The surface this nanobody covers on its target, the protein component of ribonuclease P from Clostridia, runs from an exposed helix across the face of a neighboring beta sheet and out to the loops at its edge. It mixes hydrophobic side chains with positively charged ones. Every structure and outcome described here is a computational prediction, and none is an assay result.

The target sequence: MSESKHPLALGRKYSLGSNRQHQYVYRKGKSFPGRHLVLIYLKGRDLRLGVSASSKVGNAVVRNRIRRYMREDFRHVKNQLKCGRYILLARTSAPEAGHQALTRDLRAVLERAKLFRDS

The starting nanobody: QVQLQESGGGSVQAGGSLTLSCAASGYTGEVLASGWFRQAPGKENEGVAAIYEYSGMITYADSVKGRFTISRDNAKDTVYLRMNSLKPEDTAIYYCASLYILGVGSGSKEYWGQGTQVTVSS

Here is the predicted structure of the unmutated complex.
Amino acid sequence: MSESKHPLALGRKYSLGSNRQHQYVYRKGKSFPGRHLVLIYLKGRDLRLGVSASSKVGNAVVRNRIRRYMREDFRHVKNQLKCGRYILLARTSAPEAGHQALTRDLRAVLERAKLFRDS
Amino acid sequence: QVQLQESGGGSVQAGGSLTLSCAASGYTGEVLASGWFRQAPGKENEGVAAIYEYSGMITYADSVKGRFTISRDNAKDTVYLRMNSLKPEDTAIYYCASLYILGVGSGSKEYWGQGTQVTVSS
């Protein structure tokens, strides 16, 4: 993996690794829609993240940017979260809304889902 | 409520083609995924193909790869299965299913059609 060296970088152990893992979370998880993203959460022993942005969000450059924003925002809070499998799905409004709005939206859906630990 | 209705089933000779359609009605929410499943007599339900809205991912059962193509027209809320080079072992009742977001904190809801028969003669 050729990702940049960053103190908050998500490594392979925090990523959902396969299409089968994504499919399972889609089917069994609980959804928490926000304005610009949707959170799907499935309780579990580990902490895993998947991010998705379809062609309806934009071209490859836009999709990569939006996925990067969502991964970065998650990375900043991951140590405060309950374990489980998280999928963040970008809505078509995400590119226009910008990173700050996505950051607020992620925190709001996580709070609404009660996924921050009580410590 | 979402209602799913399959069409396009029927009988064909081995080597033939059919295209199945599955139209959704009654719901205006967001689809997460759609897929096709089949059940041959005396066998368990088998996943055939799936398409995932947010990732664009498409999956196929090994037994149908290269012969079947799934696609979705979101404007018509319709998912398709184009089946080429059909074999007698493809004979089954084919079901469509779609997974929808219902609301905040709710699980996704899986809706199923009633099925359409595909029969392939040798």
């Amino acid at each position: 993996m050729s990702e940049s060296k960053h103190p908050l970088a998500l490594g392979r152990k925090y990523s959902l690794g396969s299409n089968r893992q994504h499919q399972y979370v889609y089917r069994k998880g609980k959804s928490f829609p926000g304005r610009h993203l949707v959170l799907i959460y499935l309780k579990g022993r580990d902490l895993r993240l998947g991010v998705s942005a379809s062609s309806k969000v934009g071209n490859a450059v836009v999709r990569n940017r939006i996925r990067r924003y969502m991964r970065e925002d998650f990375r900043h809070v991951k140590n405060q979260l309950k374990c489980g499998r998280y999928i963040l799905l970008a809505r078509t409004s995400a590119p226009e809304a910008g990173h700050q709005a996505l950051t607020r939206d992620l925190r709001a859906v996580l709070e609404r889902a009660k996924l921050f630990r009580d410590s | 409520q979402v209602q799913l209705q399959e069409s396009g089933g029927g009988s064909v000779q081995a080597g033939g083609s059919l295209t199945l359609s599955c139209a959704a009605s009654g719901y205006t929410g967001e689809v997460l995924a759609s897929g096709w499943f089949r059940q041959a007599p005396g066998k368990e339900n088998e996943g055939v193909a799936a398409i995932y809205e947010y990732s664009g991912m498409i999956t196929y059962a090994d037994s149908v790869k290269g012969r079947f193509t799934i696609s979705r027209d979101n404007a018509k809320d319709t998912v398709y299965l184009r089946m080429n080079s059909l074999k007698p072992e493809d004979t089954a009742i084919y079901y469509c299913a779609s997974l929808y977001i219902l609301g905040v904190g709710s699980g996704s809801k899986e809706y199923w059609g009633q099925g359409t028969q595909v029969t392939v003669s040798s």

Residues are numbered sequentially along each chain, not by an antibody scheme. In the starting model, the binder's CDR1 reaches target Arg91 and Ile40. CDR2 lies against the helix carrying Asn19, Gln23 and Tyr26, and extends to Leu89 and Lys56. CDR3 meets target Tyr26, Arg27, Ser31, Pro33 and Arg112. Each step makes one or more substitutions in the parent sequence, meaning the best design so far, and is judged against it.

The first step combines Y54L and S55A in CDR2 with V104P in CDR3. Binder Tyr54 packs against target Leu89 and makes a backbone hydrogen bond with target Ser54. Binder Ser55 grazes target Tyr26 and Ser52, while Val104 rests on target Pro33 and Arg112. The trio comes out ahead in the prediction and becomes the parent sequence.

The binder shifts its pose. Leu54 keeps the Leu89 contact without the backbone bond, Ala55 settles against Tyr26, and Pro104 only brushes its old partners. Elsewhere in the binder, Leu32 trades target Ile40 for a backbone hydrogen bond to Tyr26, Ile101 picks up Pro33, and Leu99 lets go of Tyr26 and Arg27. Compact, nonpolar side chains may seat CDR2 better, but no single substitution can take the credit.

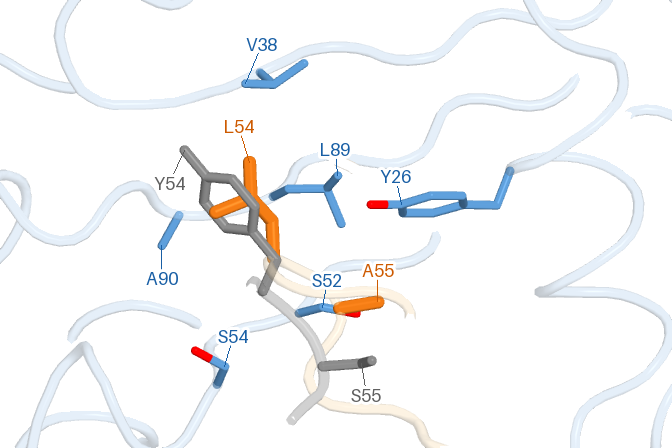
Y54L and S55A near target Tyr26, Val38 and Leu89, with old side chains in gray, new ones in orange and target residues in blue. Dashes in these pictures mark polar contacts in a single prediction; the text follows the consensus of the predictions, so the two can differ.

Next comes L32Y in CDR1, where the leucine packs against target Tyr26 and hydrogen-bonds to it through the backbone. Predicted affinity falls sharply, and the calculation finds no reliable placement for the binder. With no contacts to inspect, one can only suspect that a bulky ring fits poorly here.

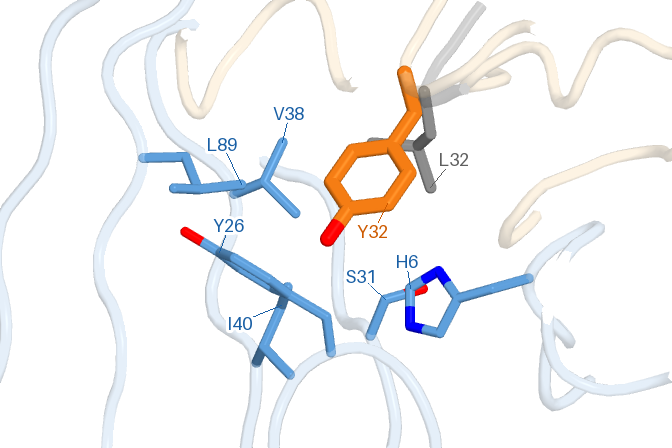
L32Y among target Tyr26, Val38, Ile40 and Leu89.

E53D shortens a CDR2 glutamate that lies against target Lys56 and forms a salt bridge with it. The prediction is essentially unchanged, so the parent keeps Glu53. The aspartate gives up the salt bridge and makes a backbone hydrogen bond to target Ser54. Binder Ile101 gains packing on target Arg91, while binder Arg72 ends up near the like charge of Lys56. These gains and losses may simply cancel.

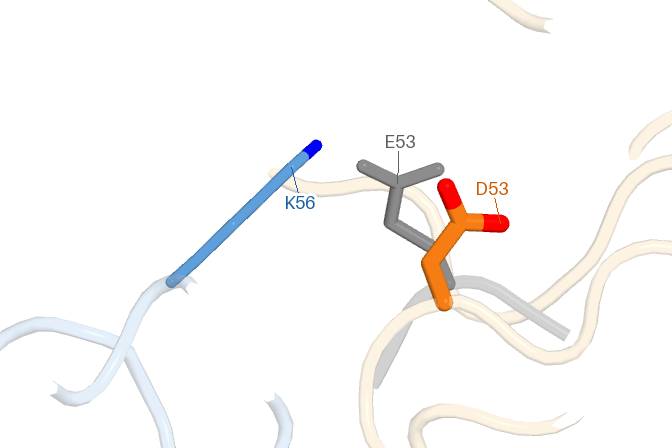
E53D beside target Lys56.

The following step makes L32N, Y52I and L54M together. In the parent, Leu32 sits on target Tyr26, Tyr52 lies across target Gln23 and Tyr26, and Leu54 covers target Leu89. The calculation strongly disfavors the combination and yields no dependable pose. A polar amide replaces one hydrophobic contact while others are reshaped, which could unsettle the middle of the interface, though the effects cannot be separated.

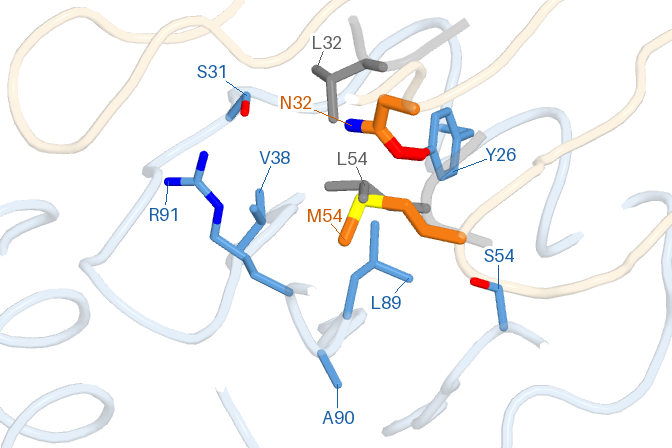
L54M and L32N, with target Tyr26, Val38 and Leu89.

Another set joins L32I with Y52S and T59G. Leu32 and Tyr52 both bear on target Tyr26, and Tyr52 shares target Gln23 with Thr59 of CDR2. This variant comes out behind in the prediction.

In a shifted pose, Ile32 packs against Tyr26 and Ile40 but lacks the backbone bond. Binder Ser52 hardly reaches Tyr26, and Gly59 just skims target Asn19. Binder Leu54 slides from target Leu89 to Ile87, Ala55 leaves Tyr26, and Asp77 takes over from Glu53 as the salt-bridge partner of Lys56. Removing so much side chain from CDR2 plausibly loosens its hold on the helix, although the isoleucine may contribute too.

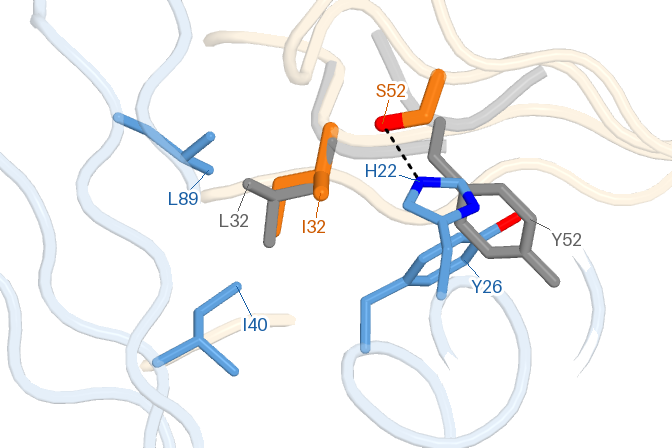
L32I and Y52S near target His22, Tyr26, Ile40 and Leu89, with the old binder laid onto the new pose.

L99R changes a CDR3 leucine that has no steady contact with the target in the parent. The substitution is predicted to improve binding, and it joins the parent sequence. Arg99 touches target Tyr26 and Arg27 only lightly, which does not explain the gain by itself. One possibility is that a long, polar side chain suits this spot at the end of the helix, where it can reach backbone carbonyls, better than an idle hydrophobic one.

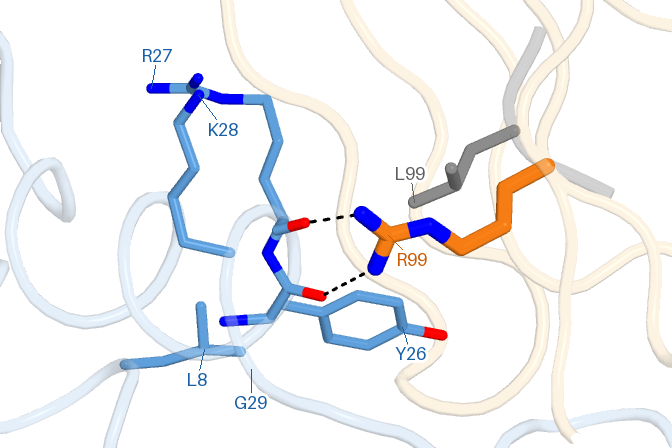
L99R alongside target Tyr26, Arg27, Lys28 and Gly29.

L32F returns to the CDR1 leucine, with its packing and backbone bond to target Tyr26. Predicted affinity falls. The phenylalanine lies on target Ile40 and Leu89 instead, and the pose moves. Binder Ala55, Met57 and Ile101 find new contacts, but Ser108 loses its hydrogen bond to target Ser31. The ring seems to be accommodated on the sheet at the expense of the link to Tyr26.

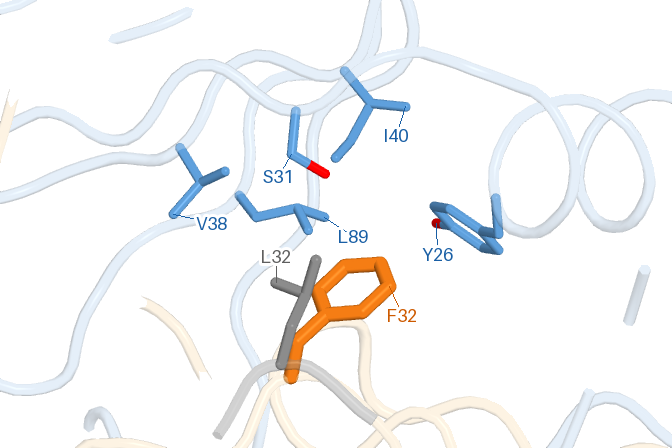
L32F with target Tyr26, Ser31, Ile40 and Leu89.

With A55E, the small CDR2 methyl group resting on target Tyr26 becomes a long acidic side chain. The variant comes out far behind in the prediction, even though Glu55 packs against target His22, Tyr26 and Ser52 and hydrogen-bonds to Tyr26. The binder shifts, losing the Leu32 backbone bond to Tyr26 and the Thr59 packing on Gln23. The likely lesson is that a residue can gain contacts of its own while prying its neighbors out of place, and enclosing a charge may add to the cost.

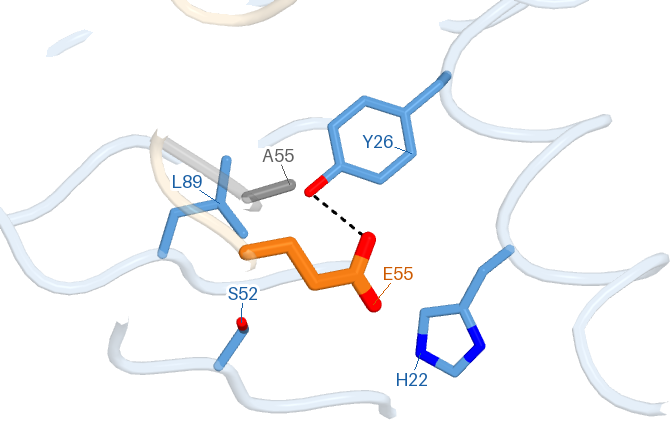
A55E among target His22, Tyr26, Ser52 and Leu89.

L32Y now appears in the parent that carries Arg99, again replacing the leucine held against target Tyr26. It is predicted to impair binding severely. This time there is a pose to read: like phenylalanine, Tyr32 lies on target Ile40 and Leu89 without the Tyr26 bond. Binder Ile101 and Pro104 gain some packing, but Leu54 loses target Val38 and Ser108 loses its bond to Ser31. The ring probably crowds the sheet, and its hydroxyl may be an extra burden in such nonpolar surroundings.

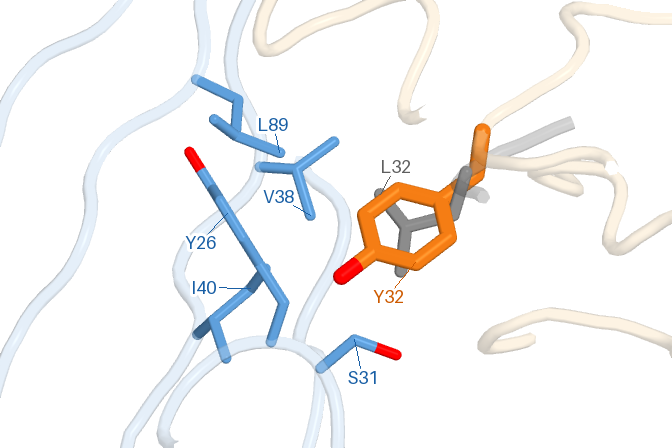
L32Y near target Tyr26, Ser31, Val38, Ile40 and Leu89.

E30T, L54D and A55V arrive as one step. Glu30 in CDR1 forms a salt bridge with target Arg91, Leu54 packs against target Val38 and Leu89, and Ala55 meets target Tyr26. Predicted affinity drops steeply, and no convincing complex emerges. Each substitution is a plausible culprit: threonine removes a charge pair, aspartate brings a charge to a hydrophobic patch, and valine adds branching where space looks tight.

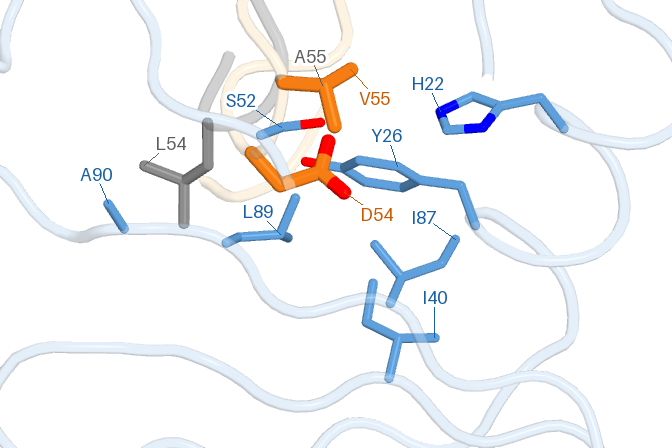
L54D and A55V near target Tyr26, Ile40 and Leu89, with the variant laid onto the earlier design's pose.

R99Y replaces the CDR3 arginine that lightly touches target Tyr26 and Arg27. The calculation disfavors it. Tyr99 makes only glancing contact with target Tyr26, Gly29 and Ser31, and as the pose shifts, binder Leu54 comes off Val38. A rigid ring may be less able than arginine to adapt to the end of the helix.

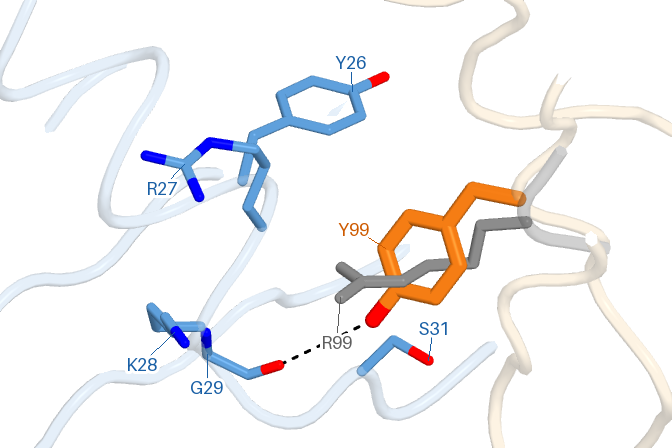
R99Y beside target Tyr26, Arg27, Gly29 and Ser31.

E30Q keeps the shape of the glutamate paired with target Arg91 but removes its charge. It comes out behind in the prediction. Gln30 has only faint contact with the arginine, and since the two side chains are so alike in size, the lost salt bridge is the most likely reason.

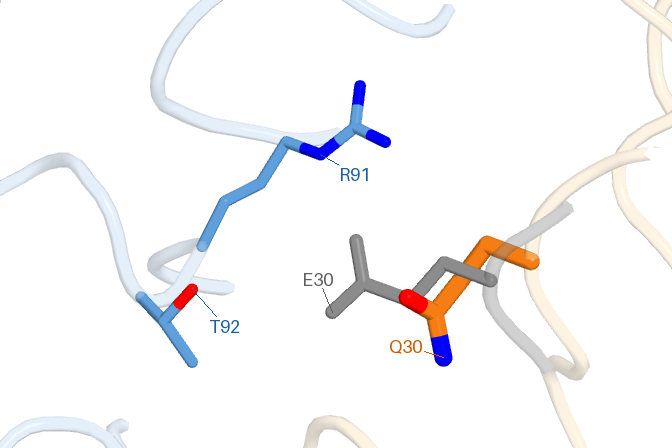
E30Q next to target Arg91 and Thr92.

E30Q is then combined with M57Y and R99H. Besides the Glu30 salt bridge to target Arg91, this alters Met57 in CDR2, which packs against target Asn19 and His22, and Arg99, which skims target Tyr26 and Arg27. The calculation heavily disfavors the set and cannot place the binder with confidence. The drop exceeds that of E30Q alone, suggesting that one or both new rings add to the cost.

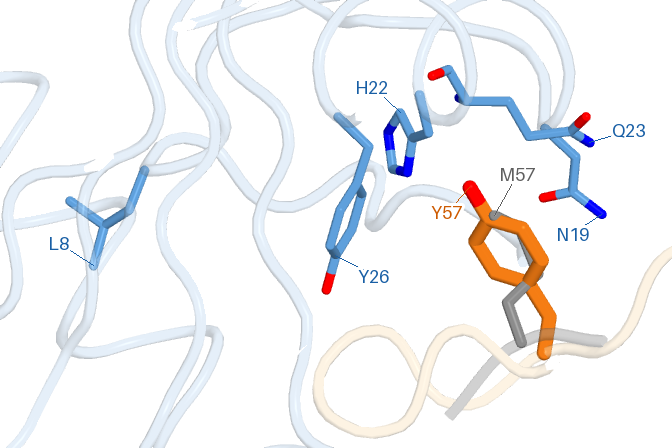
M57Y with target Asn19, His22, Gln23 and Tyr26.

T59S takes a methyl group off the CDR2 threonine, which both packs against and hydrogen-bonds to target Gln23. Predicted affinity rises, and Ser59 is carried into the parent sequence. The serine scarcely touches Gln23, so the contacts do not account for the improvement. Perhaps the smaller residue lets its neighbors settle more comfortably against the helix.

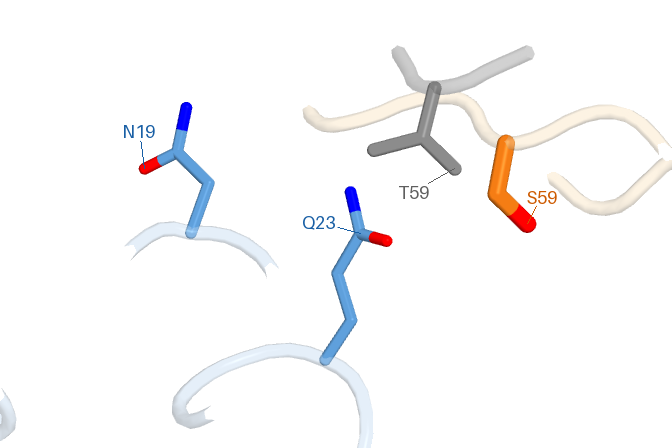
T59S near target Asn19 and Gln23.

Y52A removes the CDR2 ring that spans target Gln23 and Tyr26. The substitution is predicted to impair binding. Ala52 still touches Tyr26, binder Met57 moves onto that residue, and Glu53 gains a backbone bond to target Ser54. However, binder Leu54 loses its Val38 packing and its backbone bond to Tyr26, and Arg99 loses a hydrogen bond to the Tyr26 backbone. The ring appears to brace the surrounding interface as well as cover the helix.

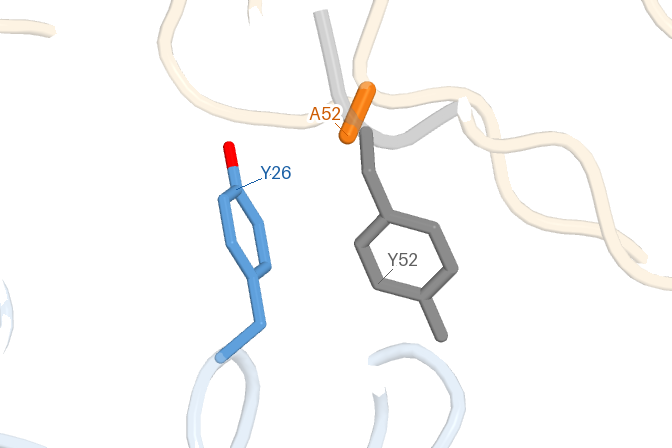
Y52A and target Tyr26, with the old binder laid onto the new pose.

A55R puts a long, positive side chain in place of the alanine against target Tyr26. Predicted affinity falls a long way, and no trustworthy pose is found. Since glutamate also fares badly here, the trouble is probably bulk, or charge of either sign, in a confined space.

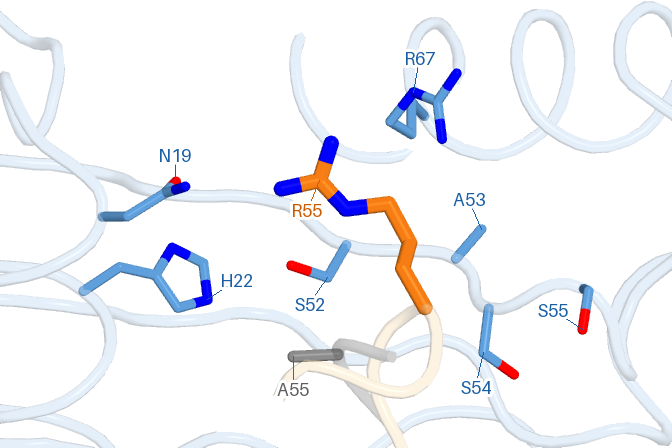
A55R near target His22, Ser52 and Arg67, with the variant laid onto the earlier design's pose.

The best design overall carries Y54L, S55A, T59S, L99R and V104P. It comes out far ahead of the starting nanobody in the prediction, although its modelled interface is only moderately confident.

Its sequence: QVQLQESGGGSVQAGGSLTLSCAASGYTGEVLASGWFRQAPGKENEGVAAIYELAGMISYADSVKGRFTISRDNAKDTVYLRMNSLKPEDTAIYYCASRYILGPGSGSKEYWGQGTQVTVSS

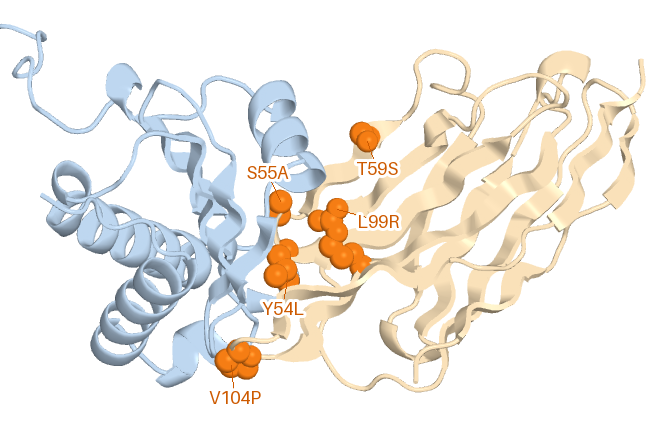
The whole final complex, with the target in pale blue, the binder in pale orange and the side chains that differ from the start as orange spheres.

What the predictions favor on this target is a close fit around its Tyr26. Binder Leu32, Tyr52 and Ala55 all pack against that residue, and the backbones of Leu32, Glu53 and Leu54 hydrogen-bond to it. Position 32 does best with leucine, 52 with its aromatic ring, and 55 with a very small side chain. Leucine at 54, tested only in combination, supplies a hydrophobic partner for target Val38 and Leu89.

Around that center, the calculation prefers a negative charge at binder position 30 for target Arg91, and arginine at 99, which in the final model bonds to the backbone of target Tyr26 and Arg27. Serine is favored over threonine at 59, and position 53 accepts either acidic residue. Binder Met57 on the helix, Ile101 on target Pro33 and Arg91, and Ser108 at target Ser31 complete the modelled interface. The predictions argue against aromatic rings at 32, tyrosine at 99, long charged residues at 55, trimming Tyr52 and neutralizing Glu30.